The starting design is a 76-residue minibinder against the ubiquitin-like-conjugating enzyme ATG10 from Trichuris.

Target: MLTAEEFAICCRELAEKSTAFPGFEWIIHECKNRGTLVIRRTEVCAEMRREFHVCYDEIYKVPLLLFNAWHPDGKLFSLEEVWATVSEAEASRLKFDPWTMITQQEHPIFRTPWYCLHPCKTESILTLLRLSISQKRNCVLSWLSVVASVVGLEMPMQMFCEQ

Starting binder: GKEKIMERLKEAAELIKEGKRFGIFEFIELIIEYIEKYGFYDPEFKEMMKELLDEIEEKAPFFRYFAEDIKEILKQ

A model of the two together, with the target as the first chain:
């Protein structure tokens, strides 16, 4: 798994790297009173505004991708509307439903519920990455490469290049 | 056994190649299950995984970066 210190280092590196990609920037947000670090990204299009926050789960010792979406008038998306932005057809062999894949977690700074992929799914990703003996890649970036694609968060392919 | 996990891995890989992104989680979980039960020094498993990951990298570029991570793990 990942320590809070490793998470913070990885997030600062990711945020710094993202400054080279206009429109895809991750902004650091810290709450010094709690020692909490989050990086956030906002996406705006004609149909919705989405916010994505990378946070640390102290219980599972993994990163989390928290997200919400709003209609243009500012009304929050329902779970069904959120699911439609991230789901595939239920006829899939995997037989996913919203509550087996998406849950809600309290945002560590805002203290309101946000959607995220179930922590056990993130735990699985980190478990696999942990098997690497010589892996020097940014684990938060590696994990984000998976979860961003699942939730339809666009990231430039060049962000995943090692230099 | 081994054969069942390997068949399910092929099925999950097909979903990933079709762009059904939740198939990624089953694919990852099956790799972990195989390695925990049988290790990853099995030549048949490594050869199958290389073929699956090569196909995934070609047809599902959204997973390419993580597929490279898996390939590096399996080379150990």
């Amino acid at each position: 798994m990942l320590t809070a210190e490793e998470f913070a280092i990885c997030c600062r590196e990711l945020a710094e790297k993202s400054t080279a990609f206009p429109g895809f920037e991750w902004i650091i947000h810290e709450c010094k009173n709690r020692g909490t670090l989050v990086i956030r990204r906002t996406e705006v299009c004609a149909e919705m505004r989405r916010e994505f926050h990378v946070c640390y789960d102290e219980i599972y010792k993994v990163p989390l991708l928290l997200f919400n979406a709003w209609h243009p008038d500012g009304k929050l998306f329902s779970l069904e509307e959120v699911w439609a932005t991230v789901s595939e057809a239920e006829a899939s062999r995997l037989k996913f439903d919203p509550w087996t894949m998406i849950t809600q977690q309290e945002h560590p700074i805002f203290r309101t519920p946000w959607y995220c992929l179930h922590p056990c799914k993130t735990e699985s990703i980190l478990t696999l990455l942990r098997l690497s003996i010589s892996q020097k890649r940014n684990c938060v970036l590696s994990w984000l490469s998976v979860v961003a694609s699942v939730v339809g968060l666009e990231m430039p392919m060049q962000m995943f290049c090692e230099q | 056994g081994k054969e069942k996990i390997m068949e399910r891995l092929k099925e999950a890989a097909e979903l990933i190649k079709e762009g059904k992104r939740f198939g990624i989680f089953e694919f990852i979980e099956l790799i972990i299950e195989y390695i925990e039960k049988y290790g990853f020094y099995d030549p048949e498993f490594k050869e199958m995984m290389k073929e699956l990951l090569d196909e995934i990298e070609e047809k599902a570029p959204f997973f390419r970066y993580f597929a490279e991570d898996i390939k590096e793990i399996l080379k150990q």

Binder helix 2 sets Phe22 and Phe25 against a largely hydrophobic target patch around Met101 and Val150, then runs along target Ser124 and Leu128. Helix 4 lies beside it, reaching target Leu129, Arg137 and Ser142. All structures and binding outcomes here are computed, not measured.

Each candidate is compared with the reference, the best design so far. Edited residues are always the binder's, and their contacts the target's.

## Candidate 1

How do F25W, I35M and F63Y fare? Phe25 nestles among target Met101, Leu117, Lys121, Ile125 and Val150, while Ile35 and Phe63 only graze the target.

Binding is predicted to weaken sharply, and no reliable pose emerges. Tryptophan may be too bulky here, though the edits cannot be separated.

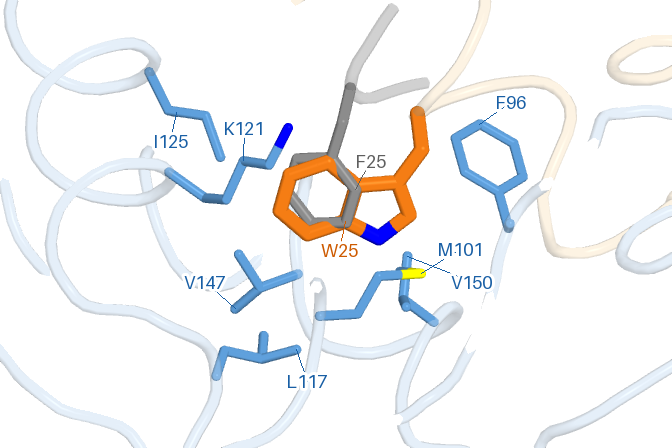
F25W near target Met101, Leu117 and Ile125, with the old side chain gray, the new orange and target residues blue. Only one of the repeated predictions is pictured each time, with dashes for its possible hydrogen bonds; the discussion ignores those that don't recur across predictions.

## Candidate 2

What follows from F25I, E26W, Y65W and D69E? Phe25 occupies its hydrophobic patch, Glu26 has no stable partner, Tyr65 touches Ser142, Ser145 and Phe160, and Asp69 engages Leu129, Arg137 and Ser142.

The prediction puts this far behind. Ile25 keeps the same neighbors and Trp26 reaches Leu94 and Phe96, but Trp65 leaves Ser142 and Phe160, and Glu69 retains only the Arg137 salt bridge. Helix 4 may sit less well.

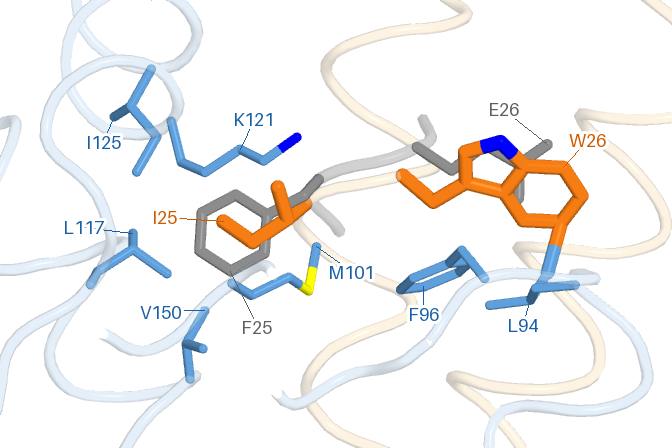
F25I and E26W near target Leu94, Phe96 and Met101.

## Candidate 3

What about E11F, K20L and I31F? Glu11 makes no lasting contact, Lys20 brushes Glu88, and Ile31 touches Leu128.

By the model, this is much less likely to bind. With no dependable pose, contacts cannot explain why.

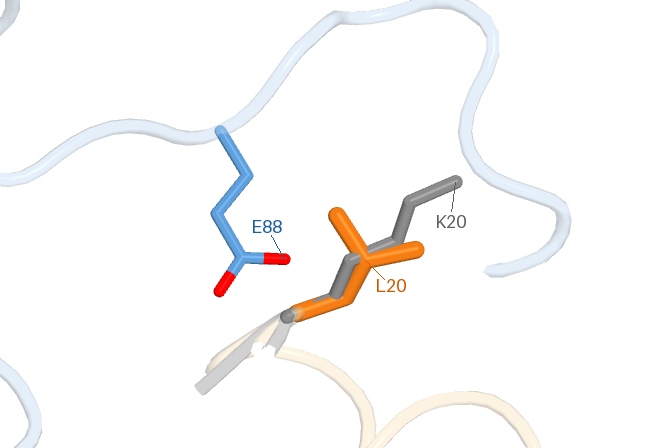
K20L near target Glu88, with the variant laid onto the earlier pose.

## Candidate 4

Does E68W matter? Glu68 only skims target Arg137.

Predicted binding is about unchanged. Trp68 lies against Arg137, but this apparently peripheral contact adds little.

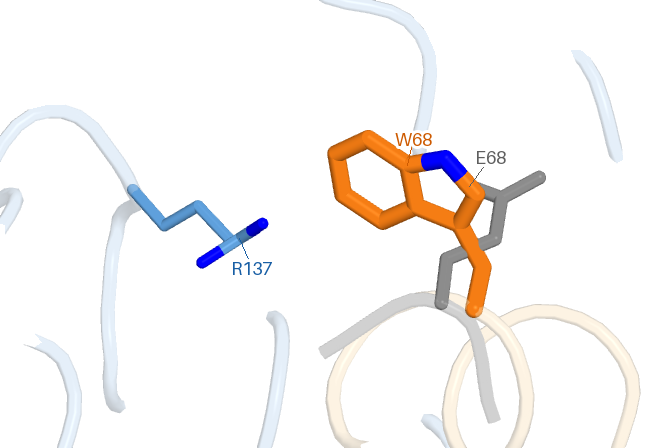
E68W beside target Arg137.

## Candidate 5

How do F22M, M48I, Y65K and E68Q compare? Phe22 contacts Trp83, Phe96, Met101 and Val150, and Tyr65 reaches Phe160. Met48 and Glu68 contribute little contact.

They are predicted to impair binding. The pose moves, Met22 keeps only Val150 of those partners, and Lys65 instead hydrogen-bonds to the Gln163 backbone. Losing the aromatic rings plausibly loosens the fit.

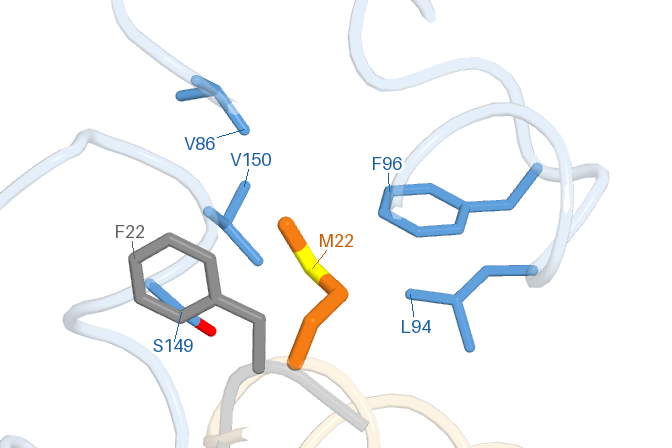
F22M near target Leu94, Phe96 and Val150, with the old binder laid onto the new pose.

## Candidate 6

What does E29Y do? Glu29 forms a salt bridge with target Lys121.

It comes out behind in the prediction. Tyr29 still touches Lys121, but the binder shifts and its Phe22 loses target Met101. The bulky ring may displace helix 2.

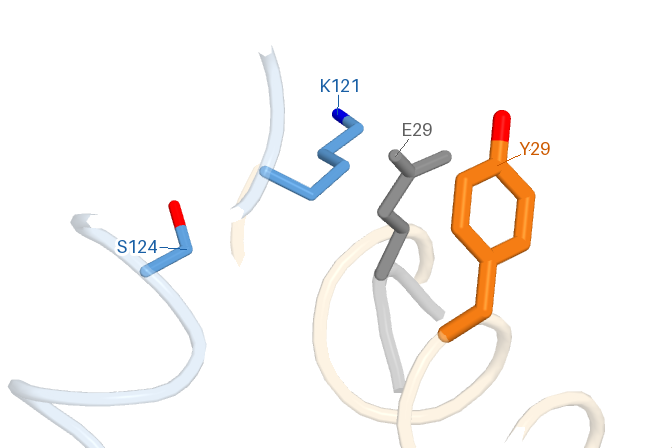
E29Y near target Lys121 and Ser124.

## Candidate 7

Where do E29W, I32L, Y65L and E68P lead? Glu29 pairs with Lys121, Ile32 meets Ser124, Thr127 and Leu128, Tyr65 touches Phe160, and Glu68 skims Arg137.

Predicted binding falls steeply, leaving no trustworthy pose. Proline could disrupt helix 4, and bulk at 29 is another suspect.

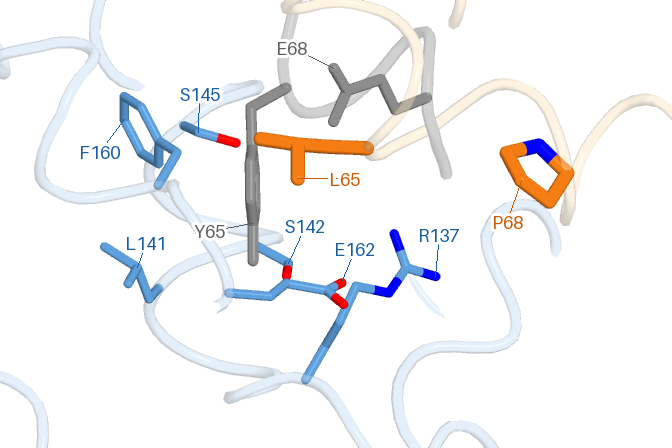
Y65L and E68P near target Arg137, Ser142 and Phe160.

## Candidate 8

Do L15V, F62E and F63L change things? Phe62 rests against Ser149, while Leu15 grazes Arg93 and Phe63 grazes Val146.

The prediction is roughly level. Glu62 still meets Ser149 and Leu63 makes only glancing contact, suggesting neither ring is essential.

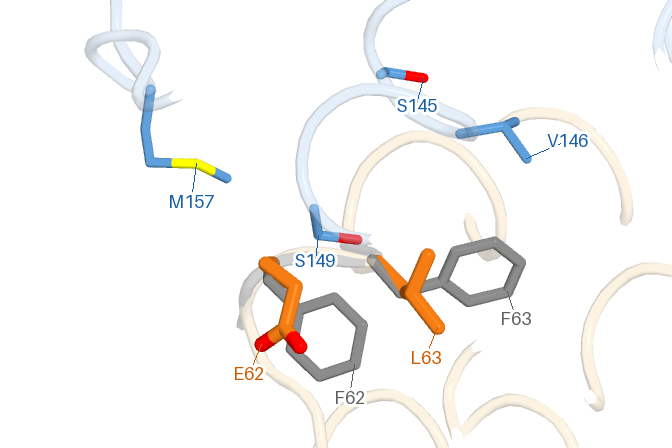
F62E and F63L near target Val146 and Ser149.

## Candidate 9

What happens with D69I? Asp69 touches Leu129, forms a salt bridge with Arg137 and hydrogen-bonds to Ser142.

It is predicted to strengthen binding and becomes the reference. Ile69 gives up both polar bonds but still contacts Leu129 and Arg137. A hydrophobic side chain probably suits Leu129 better and avoids stripping water from a charge.

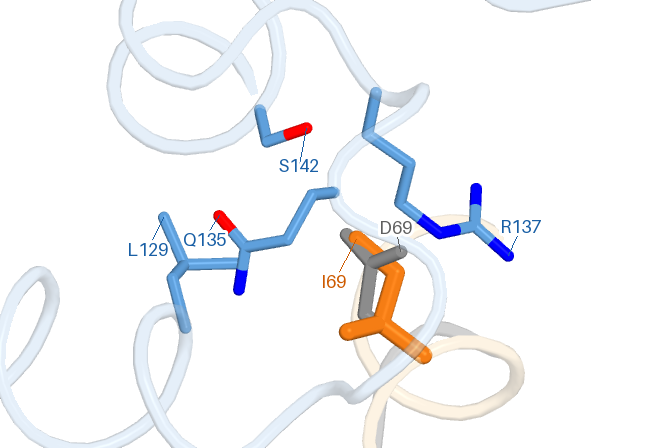
D69I near target Leu129, Arg137 and Ser142.

## Candidate 10

How do R21L, F62L, E72D and I73V perform? Arg21 contacts Glu90 and Val150 and hydrogen-bonds to the Ser149 backbone. Phe62 touches Ser149, Glu72 pairs with Arg137, and Ile73 meets Leu128, Leu131 and Ser132.

This set is less likely to bind, by the model. Leu62 and Asp72 keep their partners, but Leu21 loses its hydrogen bonds and Val73 loses Leu128. These losses may add up.

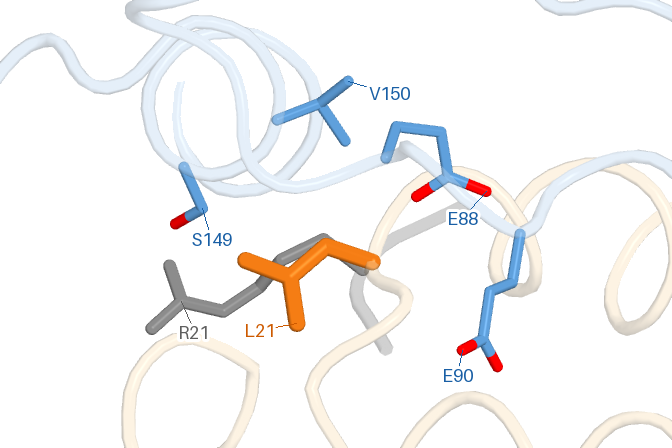
R21L near target Glu90, Ser149 and Val150.

## Candidate 11

What comes of I32L, F62E and Y65H? Ile32 meets Ser124, Thr127 and Leu128, and Phe62 touches Ser149. Tyr65 lies against Ser145 and Phe160, now hydrogen-bonding to Arg137 and Ser142.

The trio comes out ahead in the prediction and is carried forward. Leu32 keeps the same partners, Glu62 adds a backbone hydrogen bond to Ser149, and His65 retains the Ser142 bond. Binder Glu29 switches from target Lys121 to Ser124. Smaller polar residues may suit these serines, but no edit is isolated.

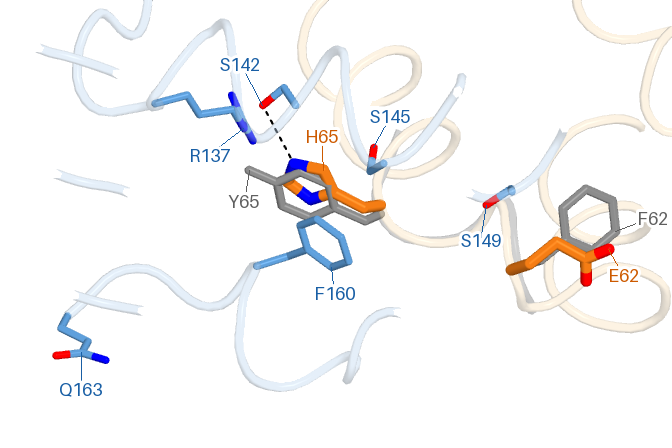
Y65H and F62E near target Ser142, Ser149 and Phe160.

## Candidate 12

What is the effect of E29D, F66L, A67L and K75S? Glu29 hydrogen-bonds to Ser124, Phe66 contacts Leu128 and Val146, and Ala67 and Lys75 lack steady partners.

They are predicted to improve binding, giving a new reference. Asp29 keeps its bond, Leu66 keeps only Val146, and positions 67 and 75 stay uninvolved. Binder Phe63 gains target Val150, and Ile73 touches Leu128, so the helices may settle better, though the cause is unclear.

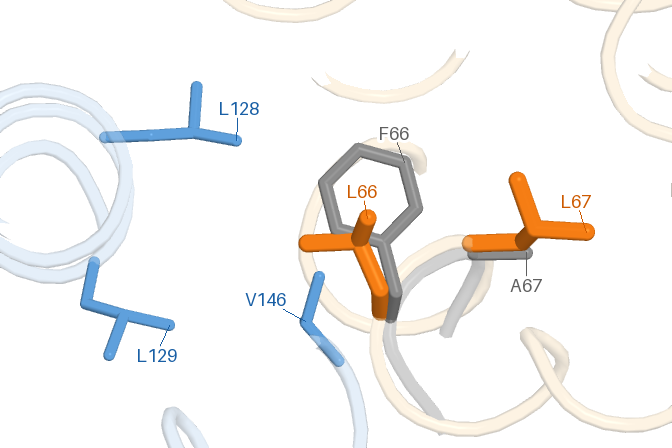
F66L and A67L near target Leu128, Leu129 and Val146.

## Candidate 13

How does L32R fare? Leu32 lies against target Ser124, Thr127 and Leu128.

Binding is predicted to weaken. Arg32 touches only Thr127, probably because a charged side chain covers Leu128 poorly.

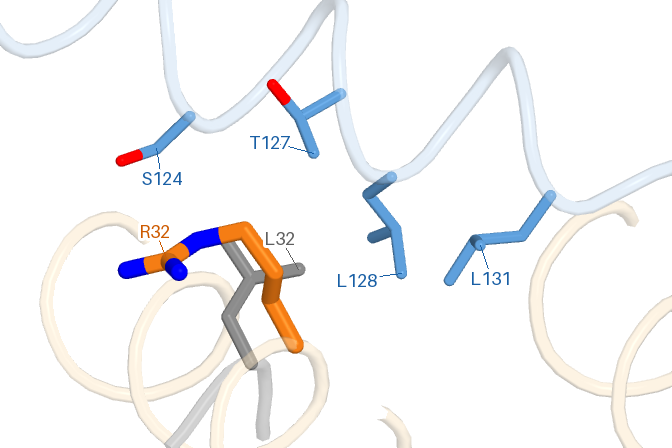
L32R near target Ser124, Thr127 and Leu128.

## Candidate 14

What do K20Y, F25L and L66R bring? Lys20 touches Ala89 and Glu90, Phe25 sits between Met101 and Ile125, and Leu66 meets Val146.

The candidate lands far behind in the prediction, without a credible pose. Removing the ring at 25 or burying a charge at 66 could be responsible.

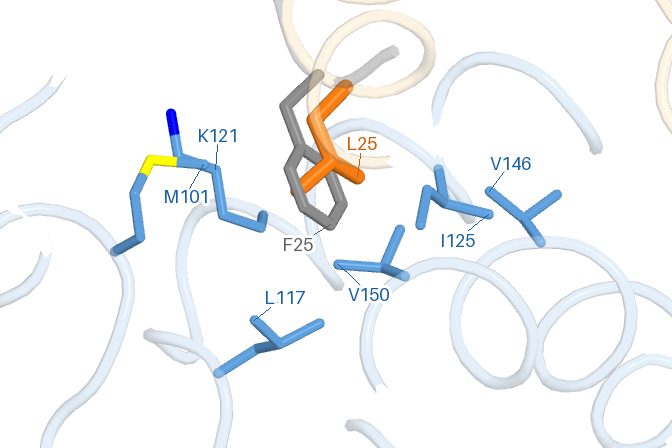
F25L near target Met101, Leu117 and Ile125.

## Candidate 15

What does R21L do alone? Arg21 touches Val150 and hydrogen-bonds to the Ser149 backbone.

Predicted binding holds about steady, and the reference stays. Leu21 loses both contacts but bonds to Glu90 through its backbone. Arginine seems dispensable here, hinting that other edits contributed to candidate 10's setback.

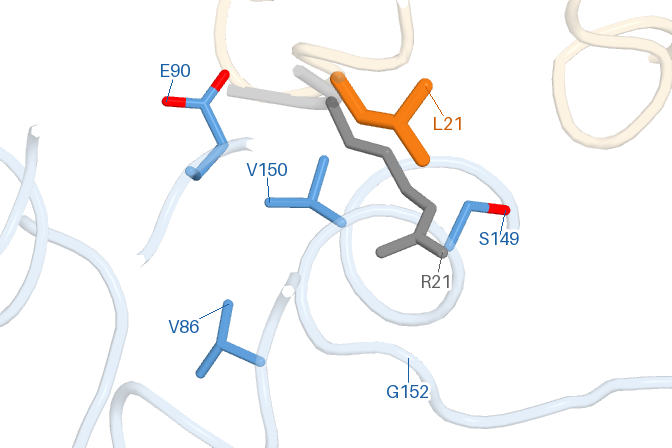
R21L near target Glu90, Ser149 and Val150.

## Candidate 16

How do F22K, I69Y and I73S turn out? Phe22 is surrounded by Trp83, Val86, Phe96, Met101, Leu117 and Val150. Ile69 meets Leu129 and Arg137, and Ile73 meets Leu128, Leu131 and Ser132.

The model makes binding far less likely. Tyr69 gains a Ser142 hydrogen bond, but Lys22 keeps only Met101 and Ser73 only Leu131. Lost hydrophobic contact probably dominates.

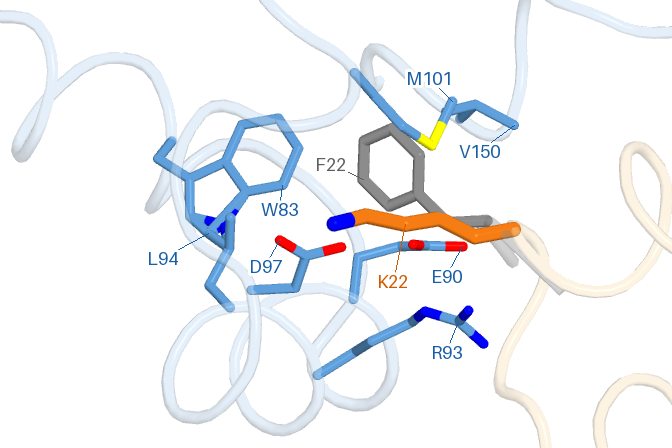
F22K near target Trp83, Met101 and Val150.

## Candidate 17

What about L32W, I35R and E62W? Leu32 covers Ser124, Thr127 and Leu128, Ile35 touches Leu131, and Glu62 bonds to Ser149 through its backbone.

These are predicted to impair binding. Arg35 and Trp62 keep their partners, whereas Trp32, like Arg32, leaves Ser124 and Leu128. Binder Arg8 also nears target Lys95, so repulsion may contribute.

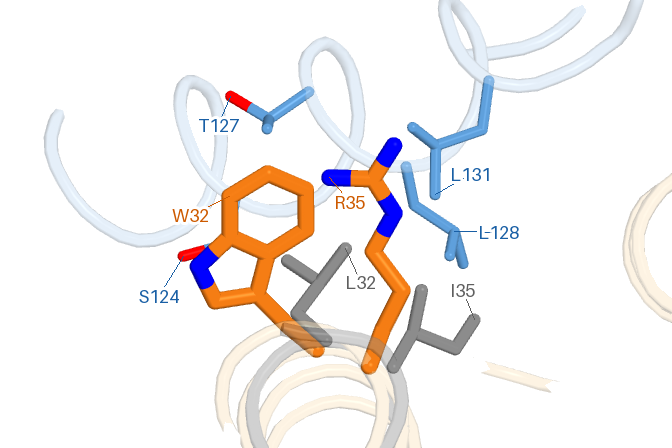
L32W and I35R near target Thr127, Leu128 and Leu131.

## Candidate 18

Where do F22L, I35L, L66H and I73V stand? Phe22 occupies the Trp83 pocket, Ile35 touches Leu131, Leu66 meets Val146, and Ile73 contacts Leu128, Leu131 and Ser132.

Binding is predicted to weaken greatly. Leu22 loses Val86, Phe96, Met101 and Leu117, Leu35 only brushes Leu131, and polar His66 faces Val146. Val73 keeps its partners. An underfilled pocket is a plausible cause.

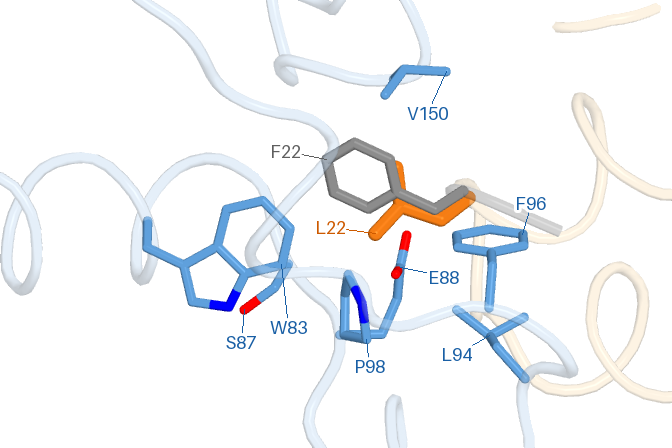
F22L near target Trp83, Phe96 and Val150.

## What the predictions favor

The best design is candidate 12, carrying E29D, I32L, F62E, Y65H, F66L, A67L, D69I and K75S. Its modelled interface is confident, and it is predicted to bind far better than the start.

Final binder: GKEKIMERLKEAAELIKEGKRFGIFEFIDLILEYIEKYGFYDPEFKEMMKELLDEIEEKAPEFRHLLEIIKEILSQ

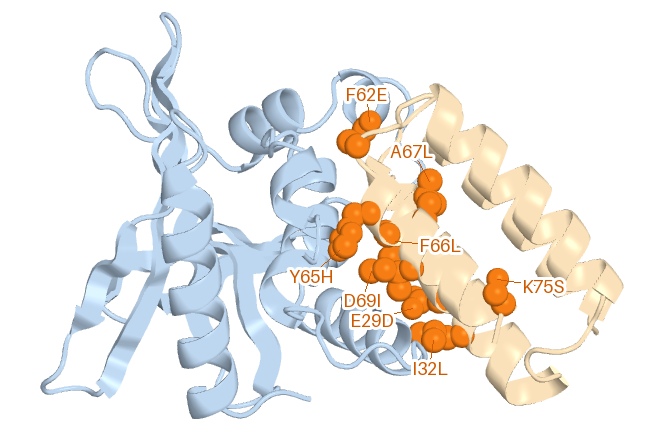
The final complex, with the target pale blue, the binder pale orange and changed side chains as orange spheres.

The predictions favor phenylalanine at binder positions 22 and 25, against the target's patch around Met101 and Val150. Every candidate replacing either falls behind, though always with other edits present.

They also favor medium-sized aliphatic side chains: Leu32 and Ile73 against target Leu128, Leu66 against Val146, and Ile69 against Leu129, where isoleucine outperforms a salt-bridging aspartate. Compact polar residues suit the target's serines, with Asp29 at Ser124 and His65 at Ser142. Binder positions 21, 62 and 68 appear more tolerant.

The changes to avoid, by these predictions, are bulky rings at 29, arginine or tryptophan at 32 and, less certainly, proline within helix 4 and polar or charged residues at 22, 66 or 73.